User: I have two sequences and want to learn what makes one hold the other better. The target is a SnoaL-like domain-containing protein from Actinomycetota.
Target: MASQNIEAIRACYAGFRDRDVEGILSGMHPDVEWVHPDGMAKYGLGGTKLGHAGIKEFLAHVPTVLGGMKLSPQEFIEQGDRVIVLGTREVTSRTGTTATLNFVHSWTMRDGRATRMEDIFDTVAFHELIES
The binder is a 75-residue minibinder.
Starting binder: MSEEEKEKIIEQLDRAIYRLLSISRKRNGDFPFYGGPYVFEIGGKEYVVPDTFRNSDIIKLIVALARKIKEVASS

The two are predicted to dock like this:
């Protein structure tokens, strides 16, 4: 039986799939921390983005760096208010090179909405793809 | 394993995952961080994460620990 938190997170991933920004934001508290590795800072995609506005800015910036991304979340591991999501994503460079890369998302939840999402991945592999 | 032991193991696993997330986020370009290895304990057994680990190694470890939480919680 899927929990309230897992259902909310799946809805966010459906929003990512469908490019439905409001669907993504409906799963996020107004004070959400949207976090990516510091190694992505040189592309304007690293560190902590704050709130719905921060998420919107992040999502609007992605196409200046990448040609595309398709997430495939595969396993959801819930412990208390934390959900760890394991999966792969097909990432396409602006020049059309595609790679399948692993990701880990750590979601921190409160009242069925996210207060924090951390995206953790191999930034060297990502850098190599971006520069290809 | 008693319920108390399971809870302790899960807490240790969750704490290790939290620390590994922080390590992987702070690393610039996946180069080894300076300051020595990260050491943690699960169920009386000590684990060492060398400071030479890349984020790809850290991710594999996070995945393994997260799957272990699922196993312990369902045992």
């Amino acid at each position: 039986m899927a929990s309230q938190n897992i259902e909310a997170i799946r809805a966010c991933y459906a929003g990512f799939r469908d490019r439905d920004v409001e669907g993504i934001l409906s799963g996020m508290h107004p004070d959400v921390e949207w976090v990516h590795p510091d190694g992505m800072a040189k592309y304007g995609l690293g560190g902590t983005k704050l709130g719905h506005a921060g998420i919107k800015e992040f999502l609007a910036h992605v196409p200046t760096v990448l040609g595309g991304m398709k997430l495939s979340p595969q396993e959801f591991i819930e412990q208390g208010d934390r959900v760890i999501v394991l999966g792969t994503r097909e990432v396409t460079s602006r020049t059309g090179t595609t790679a399948t890369l692993n990701f880990v998302h750590s979601w921190t939840m409160r009242d069925g909405r996210a207060t924090r999402m951390e995206d953790i991945f191999d930034t060297v592999a990502f850098h190599e793809l971006i520069e290809s | 394993m008693s319920e108390e032991e399971k809870e302790k193991i899960i807490e240790q696993l969750d704490r290790a995952i939290y620390r590994l997330l922080s390590i992987s986020r702070k690393r610039n370009g996946d180069f080894p961080f300076y300051g020595g290895p990260y050491v943690f304990e699960i169920g009386g057994k000590e684990y060492v994460v060398p400071d030479t680990f890349r984020n790809s190694d850290i991710i594999k470890l996070i995945v393994a620990l997260a799957r272990k939480i699922k196993e312990v919680a369902s045992s």
Where do they meet?

Model: Two binder helices lie against target strands, with nearby loops joining in. The target surface is mixed: greasy Ile77, Ile84, Leu86 and Ile120 sit among charged Glu75, Arg82, Glu118 and Asp122. On binder helix 1, Ile10 and Leu21 make greasy contacts, while Asp14 and Arg25 form salt bridges with target Arg82 and Glu118. On helix 2, Ile59, Val63 and Ala66 cover greasy patches, and Arg67 and Lys70 pair with target Glu75. Everything here, structures and binding effects alike, is computed from models and has not been tested in the lab.

User: In a hypothetical where this starting binder, our first working design, acquires phenylalanine in place of Ser56 on helix 2, which direction would binding move?

Model: Probably nowhere; predicted binding stays flat, and the working design keeps Ser56. Both side chains rest against target Asp122. The modelled phenylalanine adds bulk there, but an acidic neighbor offers an aromatic ring little greasy surface, which may be why nothing is gained.

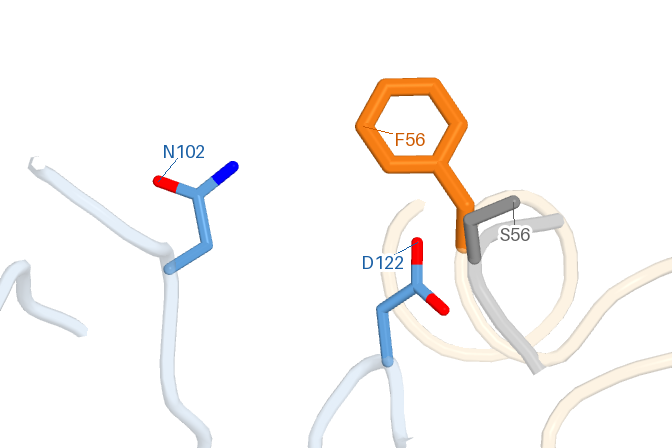
Phenylalanine (orange) in place of Ser56 (gray) on the binder, with target Asn102 and Asp122 in blue. Throughout, dashed lines are the polar contacts of just the one model drawn; a bond that most other predictions lack is treated as absent in the text.

User: Is a double mutation on the two helices, glutamate in place of Asp14 and leucine in place of Ala66, likely to make the binder stickier toward the target?

Model: No, it is likely less sticky, so neither mutation is kept. Asp14 pairs with target Arg82, and Ala66 sits against target Ile84. The model doesn't place the new side chains reliably, so their contacts can't be read. Both replacements are larger, and crowding is a possible reason, but the pair can't be split.

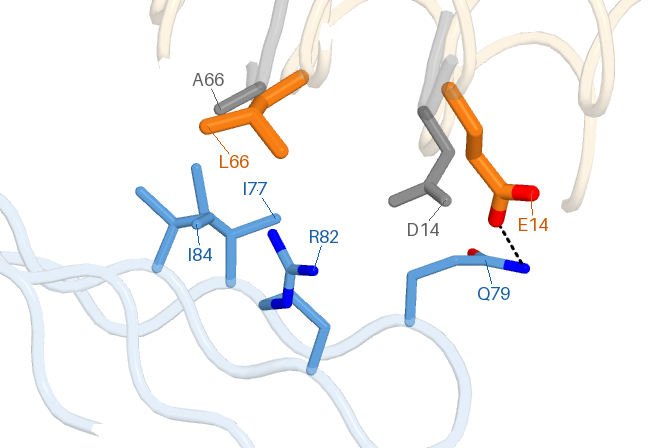
Glutamate in place of Asp14 and leucine in place of Ala66, near target Ile77, Gln79, Arg82 and Ile84.

User: Tell me whether valine in place of Ile59 plus asparagine in place of Arg67, both on helix 2, affects how the binder binds the target.

Model: It seems to: predicted binding weakens, and the working design is unchanged. Ile59 covers target Ile120 and Phe121, while Arg67 bridges to Glu75 and lies along Leu86. The new contacts are too uncertain to describe. Still, valine is smaller than isoleucine and asparagine carries no charge to offer Glu75, so either loss could contribute.

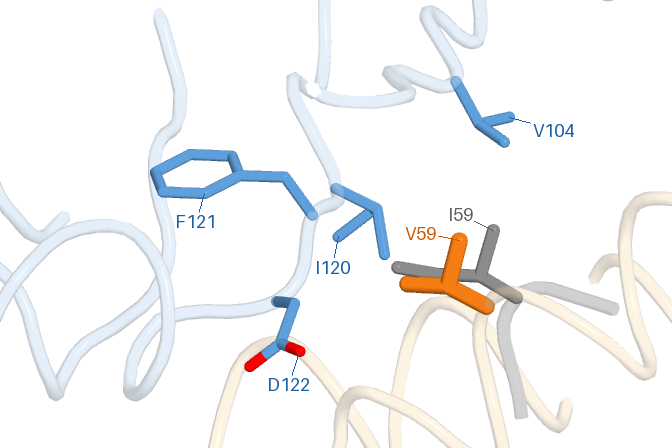
Valine in place of Ile59, near target Val104, Ile120, Phe121 and Asp122.

User: Does the candidate with tyrosine in place of Arg27 and lysine in place of Phe31, both in the loop between the helices, retain less affinity for the target than the working design?

Model: No, it is predicted to hold far more, and it becomes the new working design. The contacts don't explain a gain that large. Arg27 only grazes target Gly39, and Tyr27 only grazes Asp38 and Gly39. Position 31 has no lasting contact before or after, and Lys70 even loses its salt bridge with Glu75. Lysine may simply suit an exposed loop better than phenylalanine, but which mutation matters is unknown.

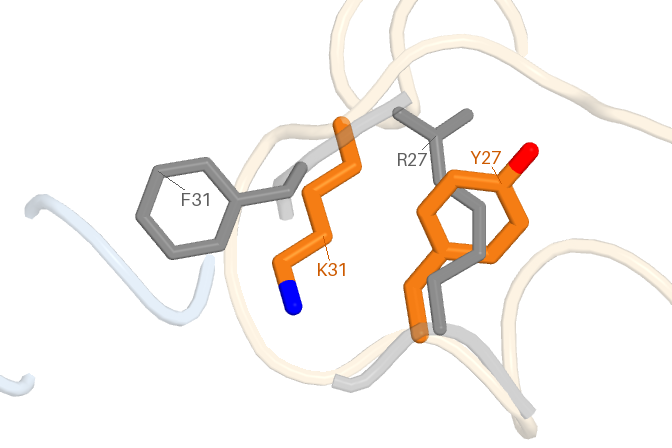
Tyrosine in place of Arg27 and lysine in place of Phe31, with no target residue close enough to be drawn.

User: Does tyrosine in place of Ser24, late in helix 1, impair binding of this binder to the target?

Model: Yes, binding is impaired, and by a large margin in the prediction, so Ser24 stays. That is surprising on contacts alone: serine only grazes target Ile120, whereas tyrosine lies against it and hydrogen-bonds to the backbone of Phe121. Meanwhile the backbone hydrogen bond between Arg25 and target Asp38 disappears. Fitting the bulky ring may disturb its neighbor.

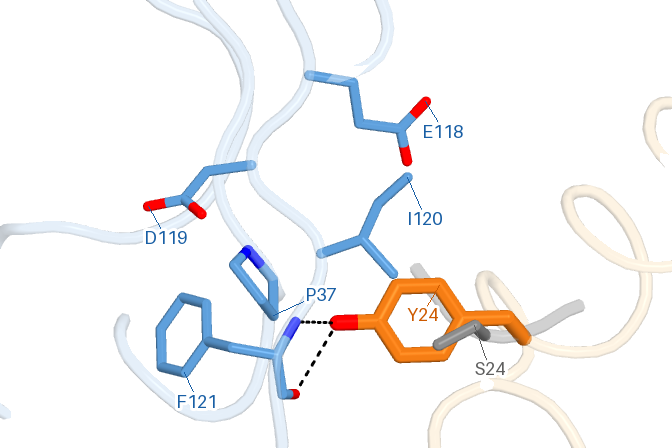
Tyrosine in place of Ser24, near target Pro37, Glu118, Asp119, Ile120 and Phe121.

User: Does the candidate with threonine in place of Ile62, on helix 2, represent an improvement in binding to the target?

Model: No, a regression is predicted, and Ile62 remains. The isoleucine lightly touches target Val104; the threonine makes no steady contact. A smaller, more polar side chain is probably a poorer partner for valine.

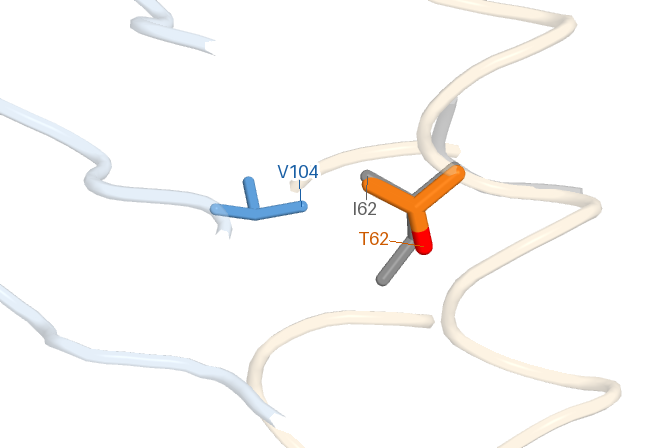
Threonine in place of Ile62, near target Val104.

User: In a hypothetical where the working design acquires three mutations, glutamate in place of Asp14 and phenylalanine in place of Tyr18 on helix 1, and valine in place of Ala66 on helix 2, which direction would binding move?

Model: Downward, most likely, and a long way; none of the three is carried forward. Asp14 pairs with target Arg82 and touches Gln79, Tyr18 brushes Arg82, and Ala66 rests on Ile84. The replacements have no dependable modelled placement. Phenylalanine does lack tyrosine's polar hydroxyl, which may matter beside an arginine, but the blame can't be divided.

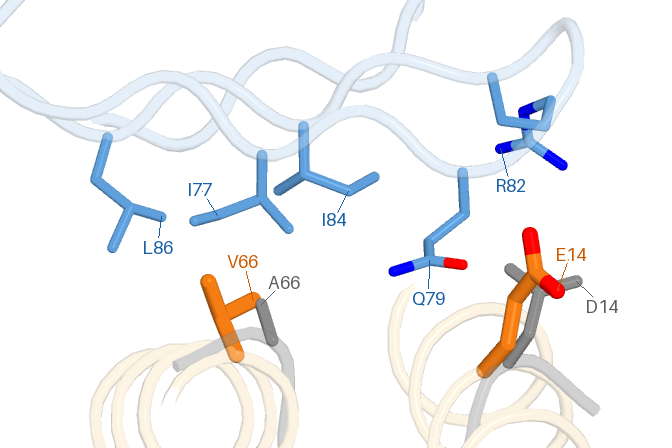
Glutamate in place of Asp14 and valine in place of Ala66, near target Ile77, Gln79, Arg82, Ile84 and Leu86.

User: Is tryptophan in place of Ile10 and lysine in place of Leu21, both on helix 1, together with serine in place of Asp30 in the loop, likely to make the binder stickier toward the target?

Model: No, it is likely far less sticky, and the working design stands. Ile10 sits on target Gln79, Leu21 covers Ser106 and Ile120, and Asp30 touches Val124. The modelled interface of the triple mutant is too unsure to interpret. A likely contributor is lysine, whose charge is a poor match for the greasy Ile120.

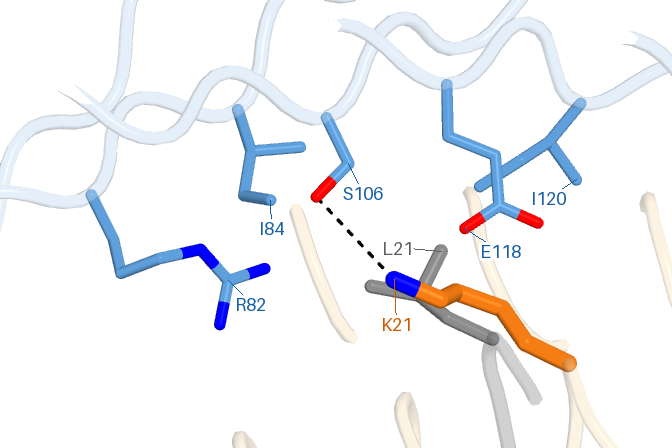
Lysine in place of Leu21, near target Arg82, Ile84, Ser106, Glu118 and Ile120.

User: Tell me whether tryptophan in place of Arg25, on helix 1, affects how the binder binds the target.

Model: It seems to: predicted binding weakens severely, so Arg25 is retained. Arginine lies on target Val35 and shares a backbone hydrogen bond with Asp38, despite sitting near the like-charged Arg116. Tryptophan keeps only the Val35 contact. Losing a positive charge in a region containing Asp38 and Glu118 probably hurts too.

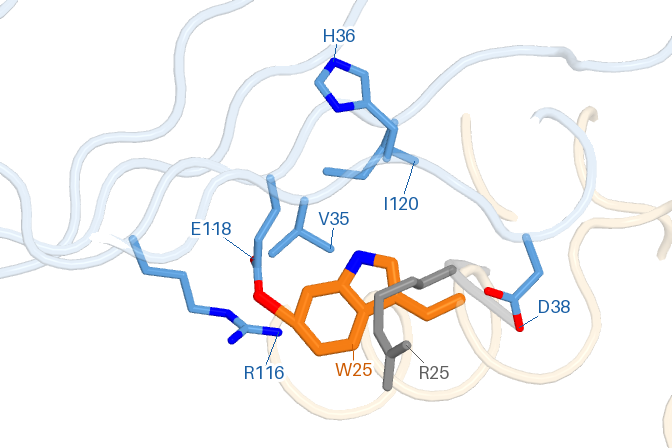
Tryptophan in place of Arg25, near target Val35, His36, Asp38, Arg116, Glu118 and Ile120.

User: Does the candidate with lysine in place of Asn28 in the loop and tyrosine in place of Arg67 on helix 2 retain less affinity for the target than the working design?

Model: Yes, it is expected to retain far less, and both mutations are dropped. Lys28 still touches target Gly39, as Asn28 does. Tyr67 still lies on Leu86 and reaches Glu75, but without arginine's salt bridge. Lys70 takes over that pairing, yet the prediction falls anyway. Arginine's mix of charge and length may be hard to replace here, though lysine at 28 could share the blame.

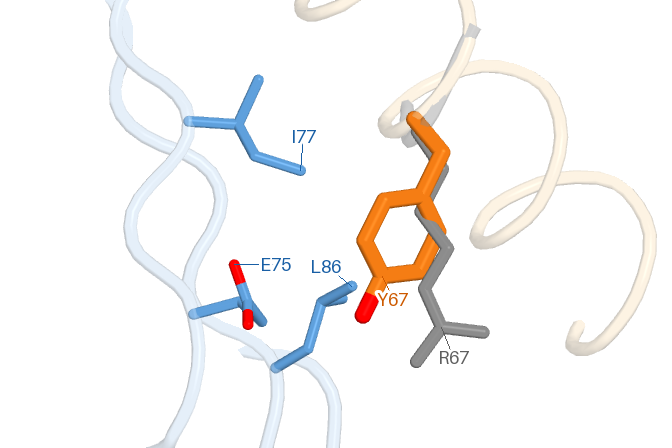
Tyrosine in place of Arg67, near target Glu75, Ile77 and Leu86.

User: Does asparagine in place of Ser24 on helix 1, combined with arginine in place of Lys70 on helix 2, impair binding of this binder to the target?

Model: Yes, binding is badly impaired in the prediction, and the working design doesn't change. The contacts don't say why. Asn24 grazes target Ile120 just as serine does, and Arg70 keeps lysine's contact with Ile77 while adding a salt bridge with Glu75.

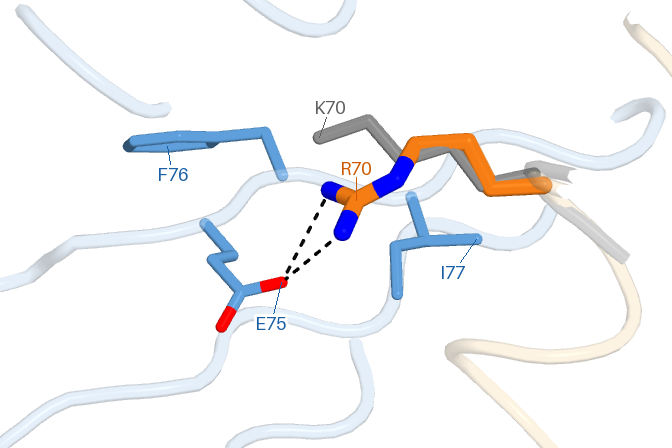
Arginine in place of Lys70, near target Glu75, Phe76 and Ile77.

User: Does the candidate with three helix 2 mutations, glutamate in place of Asn55, tyrosine in place of Ala66 and phenylalanine in place of Lys70, represent an improvement in binding to the target?

Model: No, a large regression is predicted, and all three are set aside. Glu55 gains hydrogen bonds to target Thr123 but sits near Asp122, where like charges repel. Tyr66 keeps the Ile84 contact and adds a hydrogen bond to Arg82; Phe70 stays on Ile77. On helix 1, Ile10 loses Gln79 and Leu21 loses Ser106. The charge clash is a plausible cost, but not an isolated one.

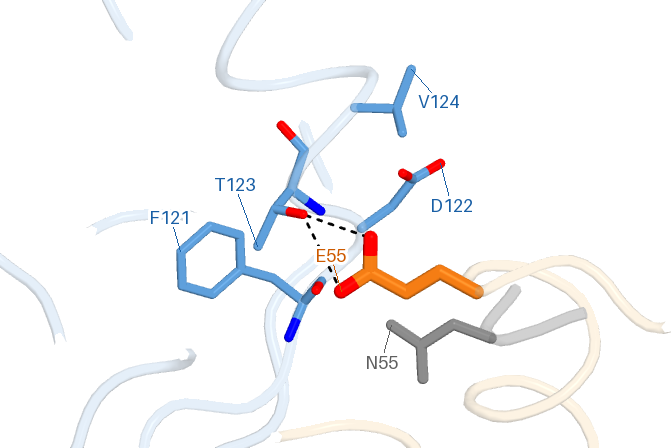
Glutamate in place of Asn55, near target Phe121, Asp122, Thr123 and Val124.

User: In a hypothetical where the working design acquires tyrosine in place of Gly29 in the loop, plus glutamine in place of Ile59 and alanine in place of Lys70 on helix 2, which direction would binding move?

Model: Downward, most likely, and sharply; the working design keeps its own residues. Gly29's backbone hydrogen bond to target Thr123 gives way to tyrosine resting on Val124. Gln59 still covers Ile120 and Phe121 and adds a hydrogen bond to the backbone of Ile120, while Ala70 only grazes Ile77 and Gln79. Polar glutamine in a greasy spot and a shortened residue 70 may both cost something.

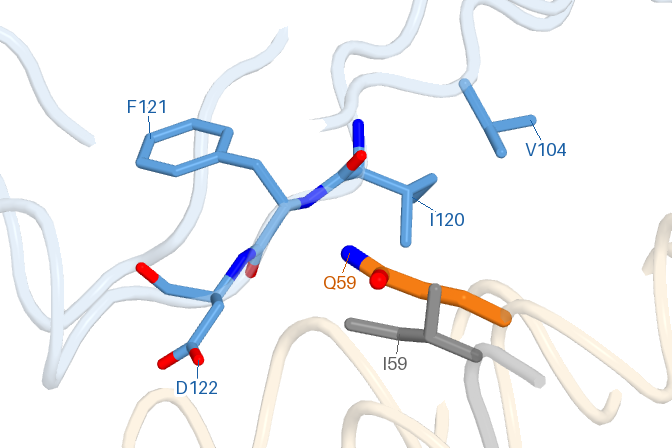
Glutamine in place of Ile59, near target Val104, Ile120, Phe121 and Asp122.

User: Is glutamine in place of Ala73, near the end of helix 2, likely to make the binder stickier toward the target?

Model: Yes, likely stickier, and the candidate becomes the working design. Ala73 has no steady contact with the target. Gln73 hydrogen-bonds to the backbone of target Glu78 and to Gln79. A longer, polar side chain seems to suit this polar edge, and as a single mutation it earns the predicted gain alone.

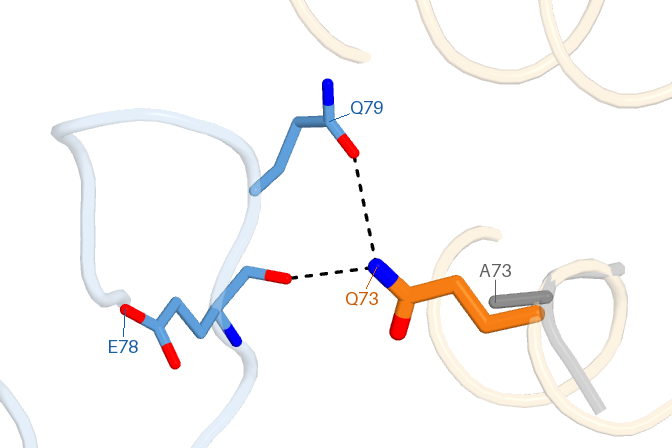
Glutamine in place of Ala73, near target Glu78 and Gln79.

User: Tell me whether tyrosine in place of Ser24 on helix 1, now paired with isoleucine in place of Val63 on helix 2, affects how the binder binds the target.

Model: It seems to: predicted binding weakens, and neither mutation is kept. Tyr24 again lies on target Ile120 and hydrogen-bonds to the backbone of Phe121, and Ile63 reaches Val104 as well as Leu86. But Leu21 loses Ser106, and Arg25 again loses its backbone bond with Asp38. Those losses may outweigh the new contacts.

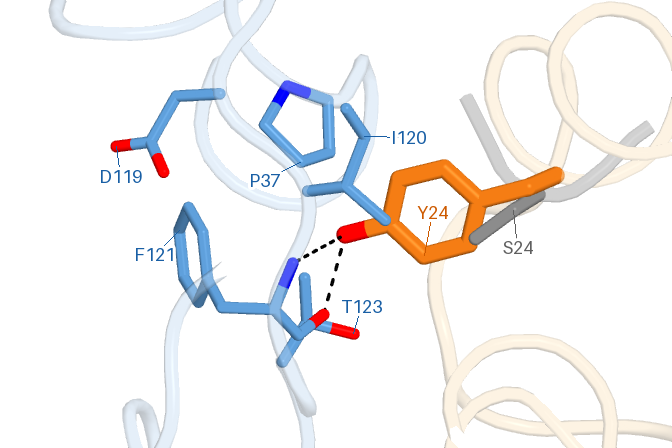
Tyrosine in place of Ser24, near target Pro37, Asp119, Ile120, Phe121 and Thr123.

User: Does the candidate with isoleucine in place of Leu21 and tyrosine in place of Ser24 on helix 1, and leucine in place of Asn55 on helix 2, retain less affinity for the target than the working design?

Model: No, it is predicted to hold more, and all three mutations enter the working design. Ile21 stays on target Ile120 and trades Ser106 for Glu118. Tyr24 covers Pro37, Ile120 and Phe121 and hydrogen-bonds to Phe121's backbone. Leu55 rests on Asp122, which Asn55 only grazes. Some contacts go, including Arg25 with Val35 and Ile59 with Ile120. Perhaps the reshaped neighbors make room for the tyrosine, but only the trio has been modelled.

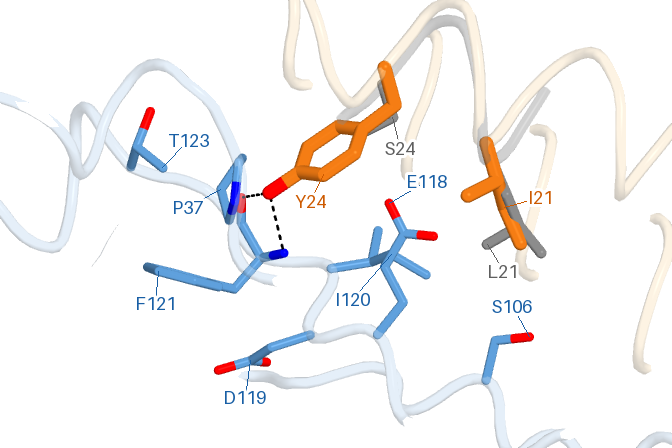
Isoleucine in place of Leu21 and tyrosine in place of Ser24, near target Pro37, Ser106, Glu118, Asp119, Ile120, Phe121 and Thr123.

User: Does phenylalanine in place of Val63, on helix 2, impair binding of this binder to the target?

Model: Yes, binding is impaired in the prediction, and Val63 stays. Valine sits on target Leu86; phenylalanine touches that plus Asn102, Phe103 and Val104. More contact doesn't help here, perhaps because the larger ring crowds the interface. The backbone hydrogen bond between Tyr27 and target Gly39 is also lost.

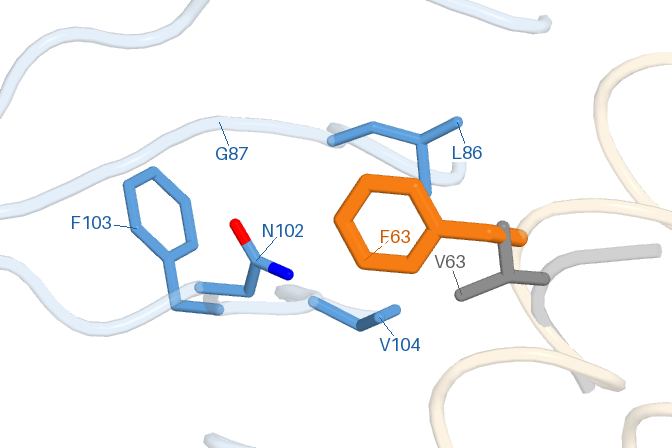
Phenylalanine in place of Val63, near target Leu86, Gly87, Asn102, Phe103 and Val104.

User: Does the candidate with arginine in place of Glu7 on helix 1 and glutamate in place of the binder's own Pro37, in the loop, represent an improvement in binding to the target?

Model: No; predicted binding is neither better nor worse, so the working design stands. Neither position steadily contacts the target before or after, which fits the flat result. The Tyr27 backbone bond with target Gly39 vanishes here too, so its loss need not be costly.

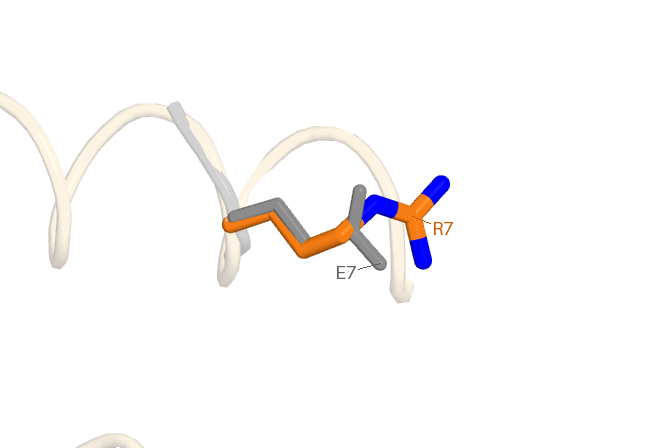
Arginine in place of Glu7, with no target residue close enough to be drawn.

User: Which design is the overall best, then?

Model: The working design with Ile21, Tyr24, Tyr27, Lys31, Leu55 and Gln73, which is predicted to bind far better than the starting binder.
Final binder: MSEEEKEKIIEQLDRAIYRLISIYRKYNGDKPFYGGPYVFEIGGKEYVVPDTFRLSDIIKLIVALARKIKEVQSS

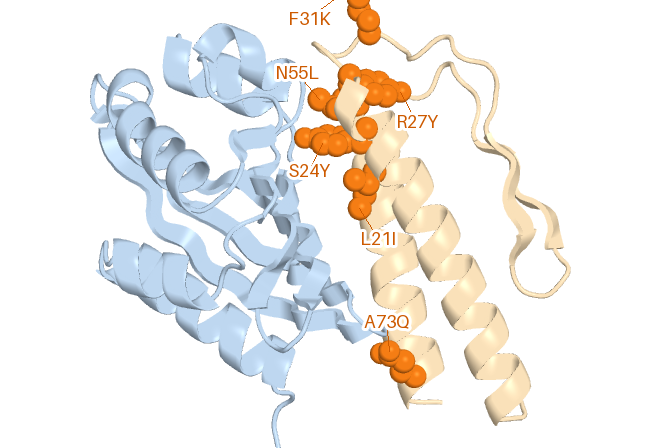
The whole final complex, target pale blue and binder pale orange, with side chains that differ from the start as orange spheres.

User: What does this target want from a binder?

Model: The predictions favor a greasy core framed by well-placed charges. Arg25 has the clearest case for a positive charge, since replacing it alone is costly. At 63, valine beats phenylalanine outright, and isoleucine also fares worse, though alongside another mutation. Ile62 is better left greasy.

Other positions are known only from combinations. Keeping Asp14 toward target Arg82, Arg67 toward Glu75, Ile59 over Ile120 and Phe121, small Ala66 by Ile84, and Lys70 on Ile77 looks prudent, as every candidate changing them does worse.

At the end of helix 2, Gln73 is favored for its polar reach. Tyr24 depends on context: it is predicted to hurt alone, yet it belongs to a better trio with Ile21 and Leu55. The loop pair Tyr27 and Lys31 brings a large predicted gain that the contacts leave unexplained.

What to avoid is bulk at 63, loss of charge at 25 and, more tentatively, a negative charge at 55 near Asp122 or a lysine at 21 facing Ile120. Above all, extra contacts are no guarantee: several candidates gain them and are still predicted to bind worse.